Student: How can an antibody grip a site that mixes greasy side chains with both kinds of charge? Here methionine, leucine and isoleucine lie beside an acidic loop and several lysines, on a DUF1653 domain-containing protein from the Patescibacteria group.

The target sequence is: MKSLEIGAVYRHYKGTKVKVLFEAIQSETKEHLVIYMHLEDGIIWARPKHMFLENIILDGKEIERFEKIEQEILIKPR

The starting antibody Fv is: VH: QVQLVQSGAEVKKPGSSVKVSCKASGYTFNNRMISWVRQAPGQGLEWIGGIYPLVEWAVYNAKFQGRVTITVDKSTTTAYMELSSLRSEDTAVYFCARIGGIKEGGGMDVWGQGTTVTVSS VL: DIQMTQSPSSLSASVGDRVTITCKASQSINDKLAWYQQKPGKAPKFLIYAASNRASGVPDRFSGSGSGTDFTLTISSLQPEDFATYFCQQSFIFPKTFGQGTKLEIK

A model of the two together, with the target as the first chain:
């Protein structure tokens, strides 16, 4: 199982970039969630951790739904 | 009502710095990205950068990297843009703008009134 | 960087005319395109978001269309208050970039 890196930037296979903020537990289902922010607008999203880390099939190839990337934009923590 | 109110006009000499403020009201400040955009006289619009207030992370257009600093003060719901090493070509109107919510796709839904910065010797 | 190219750069038209302004992105931006209206001495006003949706308070004579690289703003019947400069803007990748603007003038 791939590990999630808190604070890392990931690219969704459709091209959008996100920053992982933390993990949470869904209080009703006990499901582990990834809490992440879209860089284009700053909107915060939640997704099951297994779905965040899974591979998908695109054009006959298995790829990561979210690929960890080295961030080239200058986002400075405060 | 949602409102962004900017600080007043500035006249600066080359080599100096300017810091423009943008006071936000009428919404939850931490929930929306703030962008800074400038417009030189008779010219188009140029994105300078923006900030995510909740996490206080700034992103910059590489053109301004090293000369611009964007910050927030969450307690006063105010964003700041500071531009250093001013040149005459930095003469422009500087706008802050709020990024819209989920459906607006990163568009700038509310704008400040603009702050004129004039750089002359 | 994604370059946004508007056509035409300026346009003269009469009240009642149908006007079409185009915006071309140098690579696909999906539907992450906004249009703004700007009058002299004023801040831009949010007009169209996500390529085709009118912002609050925008009259229905304004419409946007397109996806990918080719986008169009249409004003179906010009009114006197529509004479302004129009900008497109992409939010797909940083830096956010604007078209050079289209100045719409009274004939």
């Amino acid at each position: 199982m791939k590990s999630l890196e808190i604070g890392a930037v990931y690219r969704h296979y459709k091209g959008t970039k996100v920053k992982v903020l933390f993990e949470a537990i869904q209080s009703e289902t006990k499901e582990h969630l990834v809490i992440y922010m879209h860089l284009e607008d700053g909107i915060i999203w939640a997704r099951p951790k297994h779905m965040f880390l899974e591979n998908i099939i695109l054009d006959g190839k298995e790829i990561e739904r979210f690929e960890k990337i080295e961030q080239e934009i200058l986002i400075k923590p405060r | 009502q949602v409102q962004l109110v900017q600080s007043g006009a500035e006249v600066k000499k080359p080599g100096s710095s300017v810091k423009v403020s943008c006071k936000a009201s009428g919404y939850t400040f931490n929930n929306r990205m703030i962008s800074w955009v400038r417009q030189a006289p008779g010219q188009g619009l140029e994105w300078i950068g923006g900030i995510y207030p909740l996490v206080e992370w700034a992103v910059y257009n590489a053109k301004f990297q090293g000369r611009v600093t964007i910050t927030v003060d969450k307690s006063t719901t105010t964003a700041y843009m500071e531009l250093s090493s001013l040149r005459s070509e930095d003469t422009a109107v500087y706008f802050c703008a709020r990024i819209g919510g989920i459906k607006e796709g990163g568009g700038m839904d509310v704008w400040g009134q603009g702050t004129t910065v004039t750089v002359s010797s | 960087d994604i370059q946004m190219t508007q056509s035409p750069s300026s346009l003269s038209a009469s009240v009642g005319d149908r006007v079409t302004i185009t915006c071309k992105a140098s690579q696909s931006i999906n539907d992450k395109l906004a249009w703004y209206q700007q009058k002299p001495g004023k801040a831009p006003k949010f007009l169209i978001y996500a390529a085709s949706n009118r912002a609050s308070g925008v009259p229905d004579r304004f419409s946007g269309s397109g996806s990918g690289t080719d986008f169009t703003l249409t004003i179906s019947s010009l009114q006197p208050e529509d004479f302004a400069t129009y900008f497109c803007q992409q939010s797909f990748i940083f830096p956010k970039t604007f078209g050079q603007g289209t100045k719409l003038e009274i004939k």

Tutor: It has to cover nonpolar surface while leaving polar groups either a partner or access to water. All structures and outcomes here are computed, and none comes from a binding experiment. H: and L: mark the binder's heavy and light chains, and target residues have no prefix. Numbering runs sequentially along each chain.

Student: With the starting design as the parent, what do H:Tyr52Ile and H:Val59Phe do together?

Tutor: Predicted affinity is far lower. In the parent, H:Tyr52 in CDR-H2 rests against Met37, Leu39 and Gly42 and hydrogen-bonds to the Leu39 backbone, while H:Val59 touches Ile73 and Ile75. Isoleucine cannot make that bond, and phenylalanine may crowd its neighbours. The variant has no reliable pose, however, and neither replacement can be blamed alone.

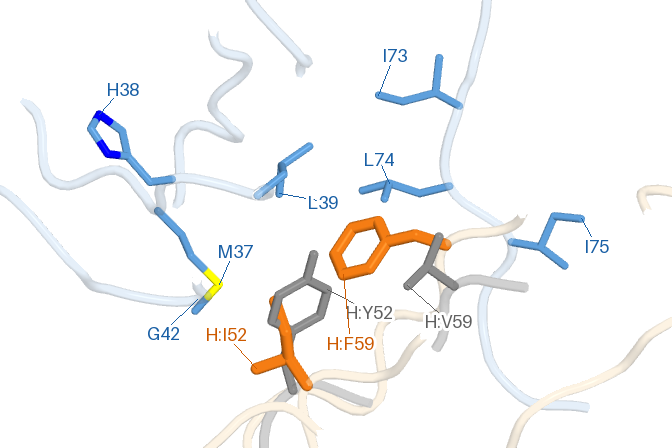
H:Tyr52Ile and H:Val59Phe near Met37, Leu39, Gly42, Ile73 and Ile75, with old side chains gray, new ones orange and target residues blue. Here and below, any dashes link polar atoms that lie close in one sampled model; the text goes by what most predictions agree on, which may be fewer bonds.

Student: What about H:Tyr52Phe alone?

Tutor: It is predicted to destabilize the complex. Phenylalanine keeps the ring but lacks the hydroxyl, which suggests that the hydrogen bond to Leu39 matters. The new pose is too uncertain to confirm this.

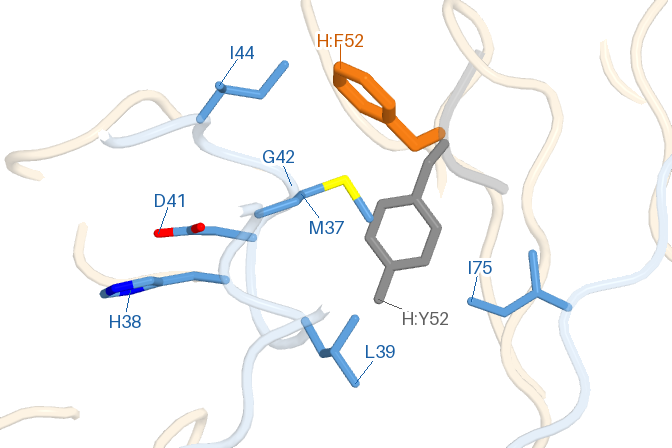
H:Tyr52Phe beside Met37, Leu39 and Gly42.

Student: How does L:Ser91Asp fare in CDR-L3?

Tutor: Predicted affinity is lower. The serine only grazes Glu40, so aspartate would bring one negative charge near another. Repulsion is plausible, though there is no dependable pose to inspect.

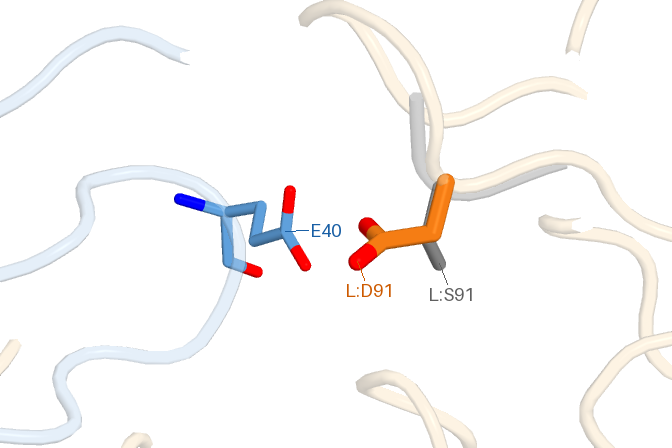
L:Ser91Asp near Glu40, with the variant laid onto the parent's pose.

Student: And L:Lys32Glu, in CDR-L1?

Tutor: This design also has lower predicted affinity. The parent's lysine lies against Glu40 and forms a salt bridge with it. Reversing the charge presumably turns attraction into repulsion, but the variant cannot be placed with confidence.

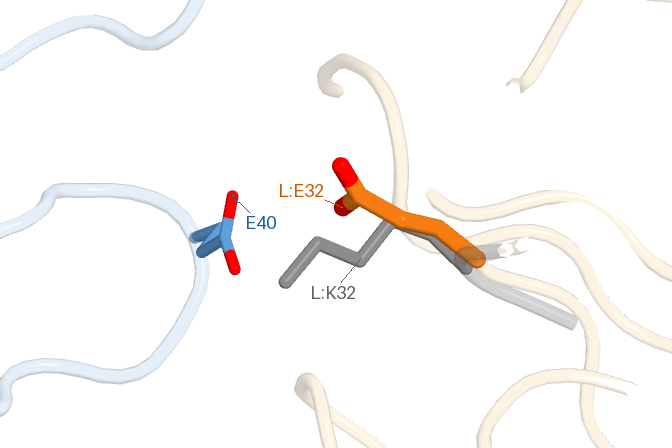
L:Lys32Glu beside Glu40, overlaid on the parent's pose.

Student: What happens with H:Glu56Leu in CDR-H2?

Tutor: Predicted affinity is about the same, so the parent stays. The glutamate touches Arg78 and pairs with its charge, whereas leucine finds no lasting contact. H:Trp57 also loses Leu21. The salt bridge seems dispensable, perhaps because water satisfies those charges nearly as well.

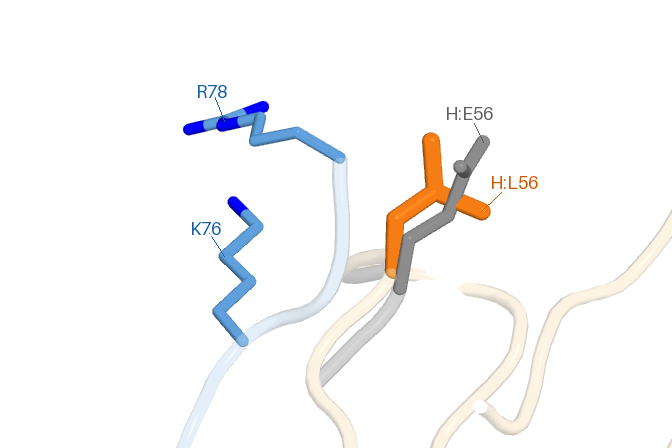
H:Glu56Leu with Lys76 and Arg78.

Student: What does the neutral replacement L:Lys32Asn do?

Tutor: It is predicted to destabilize the complex. Its pose is unresolved, but a short, uncharged asparagine cannot form the salt bridge to Glu40. Together with the glutamate result, this suggests that the lysine itself is useful in this parent.

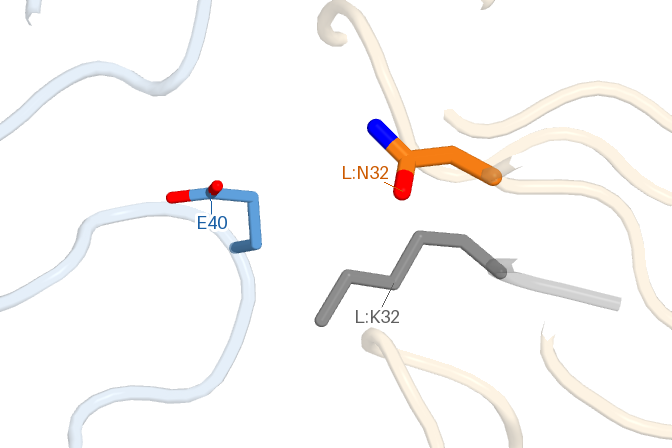
L:Lys32Asn next to Glu40.

Student: How about L:Phe94Leu in CDR-L3?

Tutor: Predicted affinity is higher, and this design becomes the parent. Phenylalanine contacts Leu39 and Ile73, while leucine contacts Leu39 and Glu40 in a shifted pose. H:Trp57 trades Leu21 and Pro77 for Val9 and Leu39, and L:Phe92 reaches Thr16. The smaller nonpolar side chain may let the binder settle more comfortably. The L:Lys32 salt bridge disappears, so it is apparently not essential in every pose.

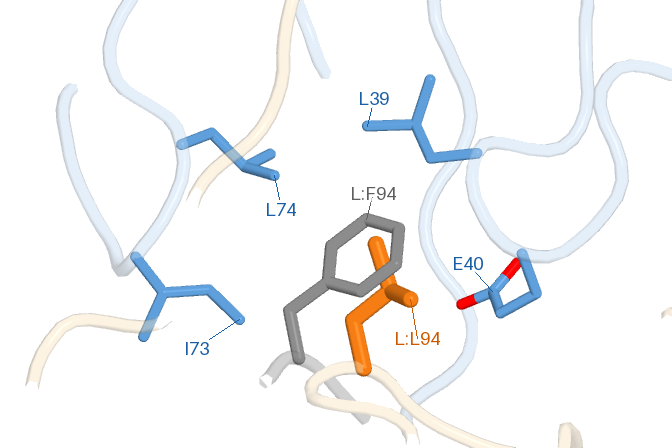
L:Phe94Leu among Leu39, Glu40, Ile73 and Leu74.

Student: On that parent, what comes of H:Tyr52Ile with L:Phe92Tyr?

Tutor: The pair gives lower predicted affinity. Isoleucine keeps Met37 and Gly42 but loses both the packing and the hydrogen bond at Leu39. At L:92, either ring touches Thr16. Elsewhere, H:Trp57 lets go of Val9 and Leu39, and H:Ile102 of Trp45. The contacts cast more suspicion on H:52, although this design cannot separate the replacements.

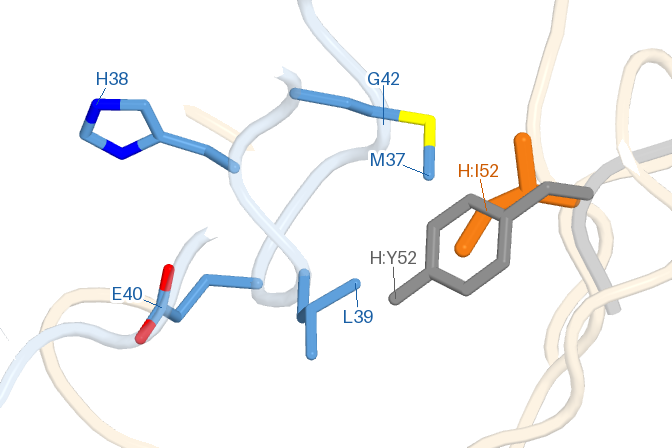
H:Tyr52Ile facing Met37, Leu39 and Gly42.

Student: And H:Tyr52Gln?

Tutor: Glutamine is predicted to stabilize the complex, and it is carried forward. It keeps Met37 and Gly42 and hydrogen-bonds to the backbone of Gly42 in place of Leu39. The pose shifts again: H:Val55 gains Leu21 and H:Val59 gains Leu39, while H:Trp57 loses Val9 and Leu39 and H:Ile102 loses Ile43. Tyrosine and glutamine can both bond to this loop's backbone through their side chains, whereas phenylalanine and isoleucine cannot. I infer that this ability counts for more than a ring.

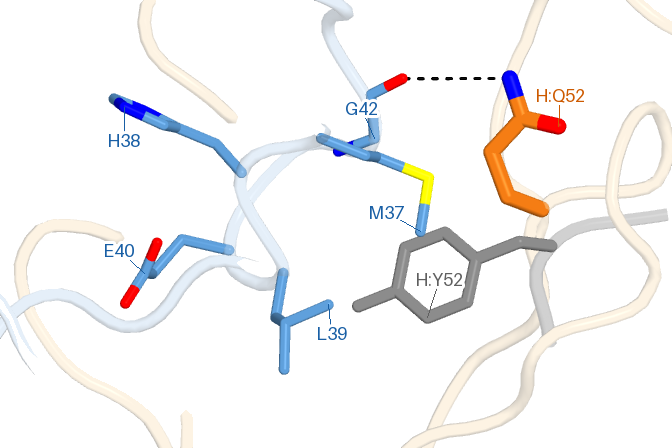
H:Tyr52Gln with Met37, Leu39 and Gly42.

Student: What does H:Trp57Asp do in CDR-H2?

Tutor: It leaves predicted affinity essentially unchanged and is not kept. Tryptophan spreads over Lys19, Met37, Ile75, Lys76 and Pro77. Aspartate packs only against Lys19, but forms salt bridges with Lys19 and Lys76. Charge pairing may make up for the lost surface, or the big ring may contribute less than its size suggests.

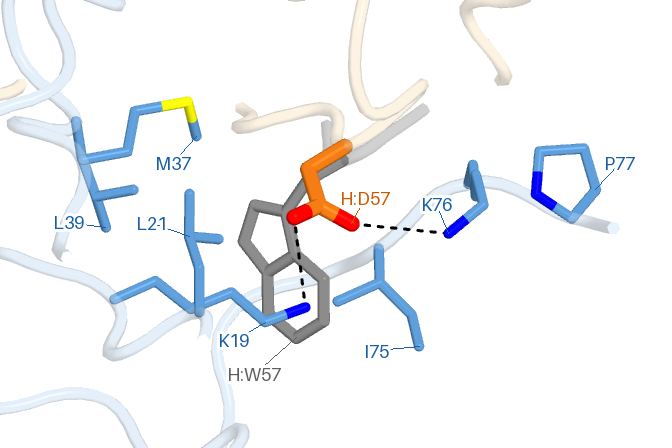
H:Trp57Asp among Lys19, Met37, Ile75, Lys76 and Pro77.

Student: What if H:Trp57Leu comes with L:Ile93Asp?

Tutor: Predicted affinity is higher, and both replacements enter the parent. Leucine retains just Lys19 and Met37 from the tryptophan's contacts. In CDR-L3, the isoleucine that touches Gly15 gives way to an aspartate that forms a salt bridge with Lys17. H:Ile102 regains Ile43, L:Lys32 pairs with Glu40 again and L:Phe92 picks up Gly15, although H:Val55 loses Leu21 and Met37. Compact packing and complementary charge could both help, but their shares are unknown.

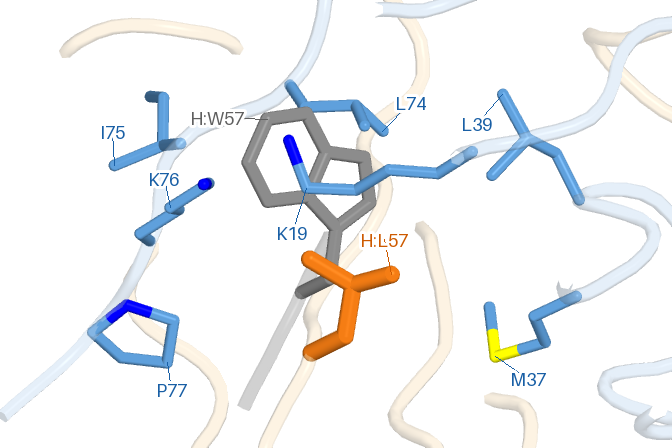
H:Trp57Leu near Lys19, Met37, Ile75, Lys76 and Pro77.

Student: How does H:Ile102Met fare in CDR-H3?

Tutor: There is little change in predicted affinity, and isoleucine stays. It touches Ile43 and Trp45, while methionine touches only Trp45. This nonpolar patch seems to accept either shape.

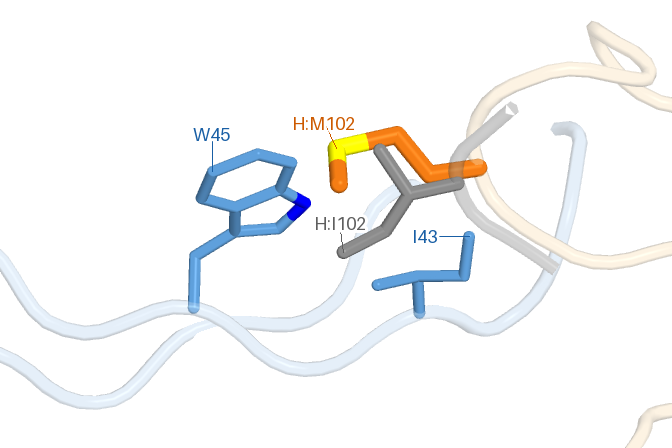
H:Ile102Met beside Ile43 and Trp45.

Student: And H:Gly106Ala, in the same loop?

Tutor: Predicted affinity holds about level, so the parent is retained. Glycine scarcely reaches Asp41, whereas alanine lies against Glu40 and Asp41. H:Gln65 also gains Leu74, but the L:Lys32 salt bridge is lost. The gains and the loss may cancel.

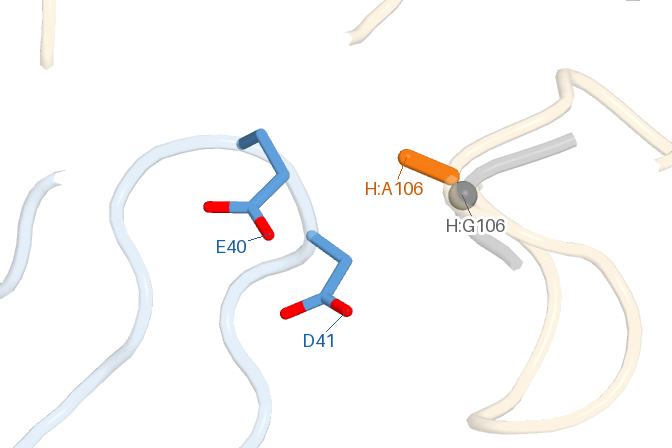
H:Gly106Ala next to Glu40 and Asp41.

Student: What about H:Ile99Lys, also in CDR-H3?

Tutor: It is predicted to destabilize the complex. Isoleucine rests against Asp41, while lysine instead forms a salt bridge with Glu40 and a hydrogen bond to its backbone. Meanwhile L:Lys32 loses its own bridge to Glu40, and L:Phe92 loses Gly15. The new charge may merely displace an existing partner, while sacrificing packing and paying to shed water.

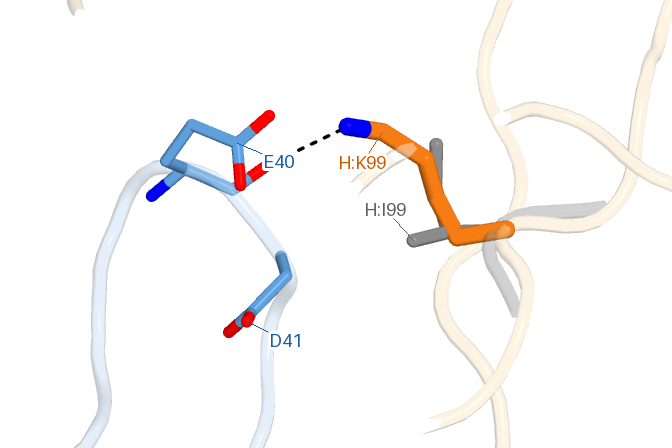
H:Ile99Lys with Glu40 and Asp41.

Student: What is the result of H:Leu57Met plus L:Ser91Arg?

Tutor: Predicted affinity is lower. Methionine keeps Lys19 and Met37 and adds Ile75. Arginine, unlike the small serine, presses against Glu40 and forms salt bridges with Glu40 and Asp41, and L:Lys96 gains packing against Glu40. Yet L:Lys32 loses its bridge, H:Ile102 loses Ile43 and L:Phe92 loses Gly15. Positive charges may be crowding the acidic loop, though the methionine could also be responsible.

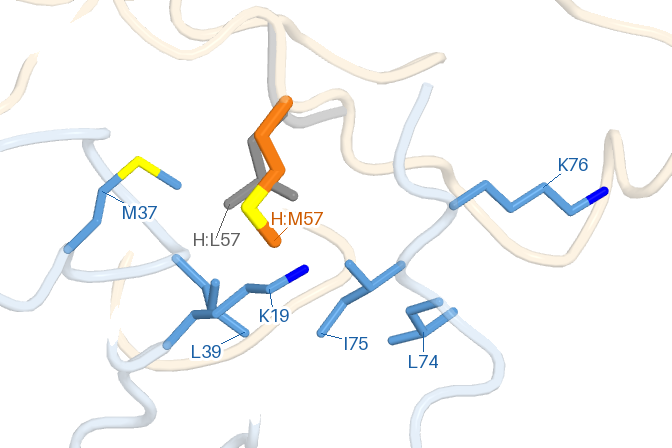
H:Leu57Met near Lys19, Met37 and Ile75.

Student: How does H:Glu56Gln compare with the parent?

Tutor: Its predicted affinity is similar, and it is not adopted. The salt bridge to Arg78 gives way to packing and a backbone-to-backbone hydrogen bond with that residue, and H:Gln65 gains Leu74. As with leucine here, the negative charge appears optional.

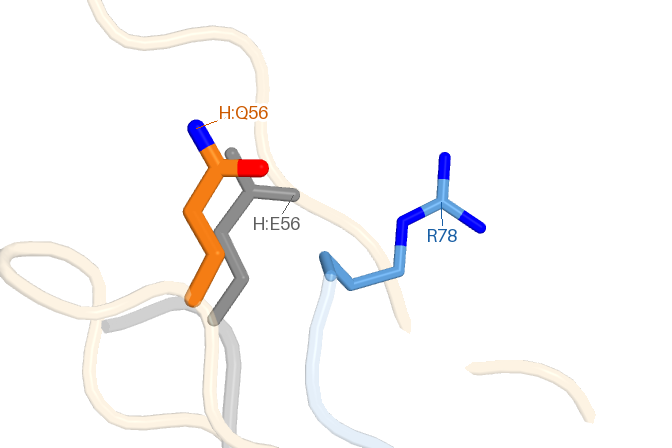
H:Glu56Gln beside Arg78.

Student: And H:Ile99Arg?

Tutor: Arginine lowers predicted affinity. It keeps the isoleucine's contact with Asp41, hydrogen-bonds to that residue's backbone and reaches Ile43, but L:Lys32 again loses its salt bridge. Both cations tried at H:99 fare worse than isoleucine, which suggests that a compact nonpolar side chain suits this spot despite the nearby acids.

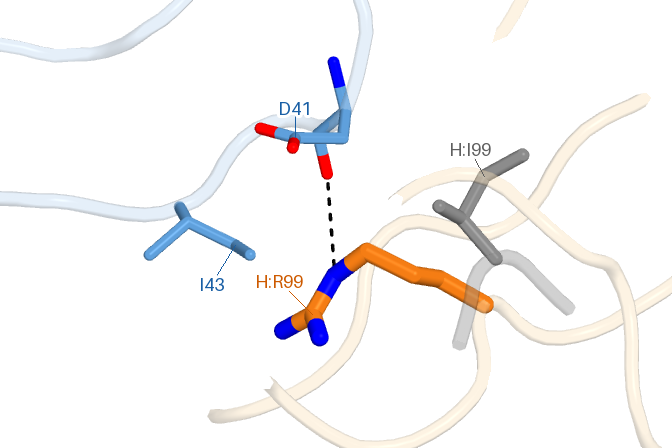
H:Ile99Arg with Asp41 and Ile43.

Student: Which design ranks highest overall?

Tutor: The one carrying H:Tyr52Gln, H:Trp57Leu, L:Ile93Asp and L:Phe94Leu. Its predicted affinity is far higher than that of the starting design, and its interface is modelled with moderate confidence.

Its sequence is: VH: QVQLVQSGAEVKKPGSSVKVSCKASGYTFNNRMISWVRQAPGQGLEWIGGIQPLVELAVYNAKFQGRVTITVDKSTTTAYMELSSLRSEDTAVYFCARIGGIKEGGGMDVWGQGTTVTVSS VL: DIQMTQSPSSLSASVGDRVTITCKASQSINDKLAWYQQKPGKAPKFLIYAASNRASGVPDRFSGSGSGTDFTLTISSLQPEDFATYFCQQSFDLPKTFGQGTKLEIK

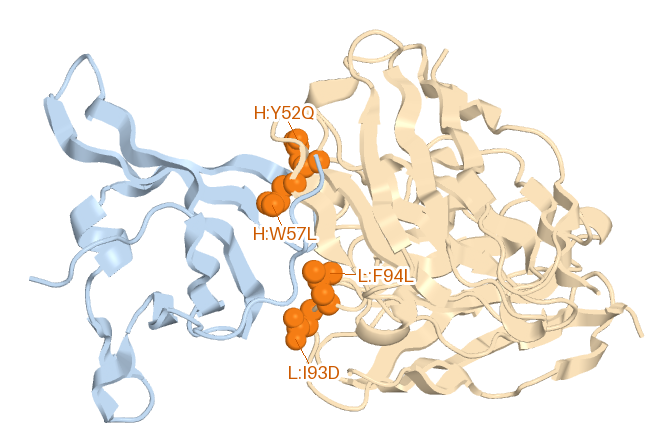
The whole final complex, with the target pale blue, the binder pale orange and side chains that differ from the start as orange spheres.

Student: So what does this target want from a binder?

Tutor: The predictions favor moderately sized nonpolar side chains around a few well-placed polar groups. At H:52 they favor a hydrogen bond to the target's backbone, best supplied among these variants by glutamine reaching Gly42. Around it, L:Leu94 and H:Val59 cover Leu39, H:Met33 and H:Ile99 lie against Asp41, and H:Ile102 meets Ile43 and Trp45. H:Leu57, against Lys19 and Met37, is favored jointly with L:Asp93, opposite Lys17. Glu40 takes a salt bridge from L:Lys32 and a backbone hydrogen bond from L:Lys96, while H:56, H:102 and H:106 tolerate the replacements tried.

The predictions argue against a purely nonpolar side chain at H:52, against acids facing Glu40 from L:32 or L:91, and against asparagine in place of L:Lys32. They also disfavor extra positive charge at H:99, and possibly at L:91, where new contacts with the acidic loop come with the loss of existing ones.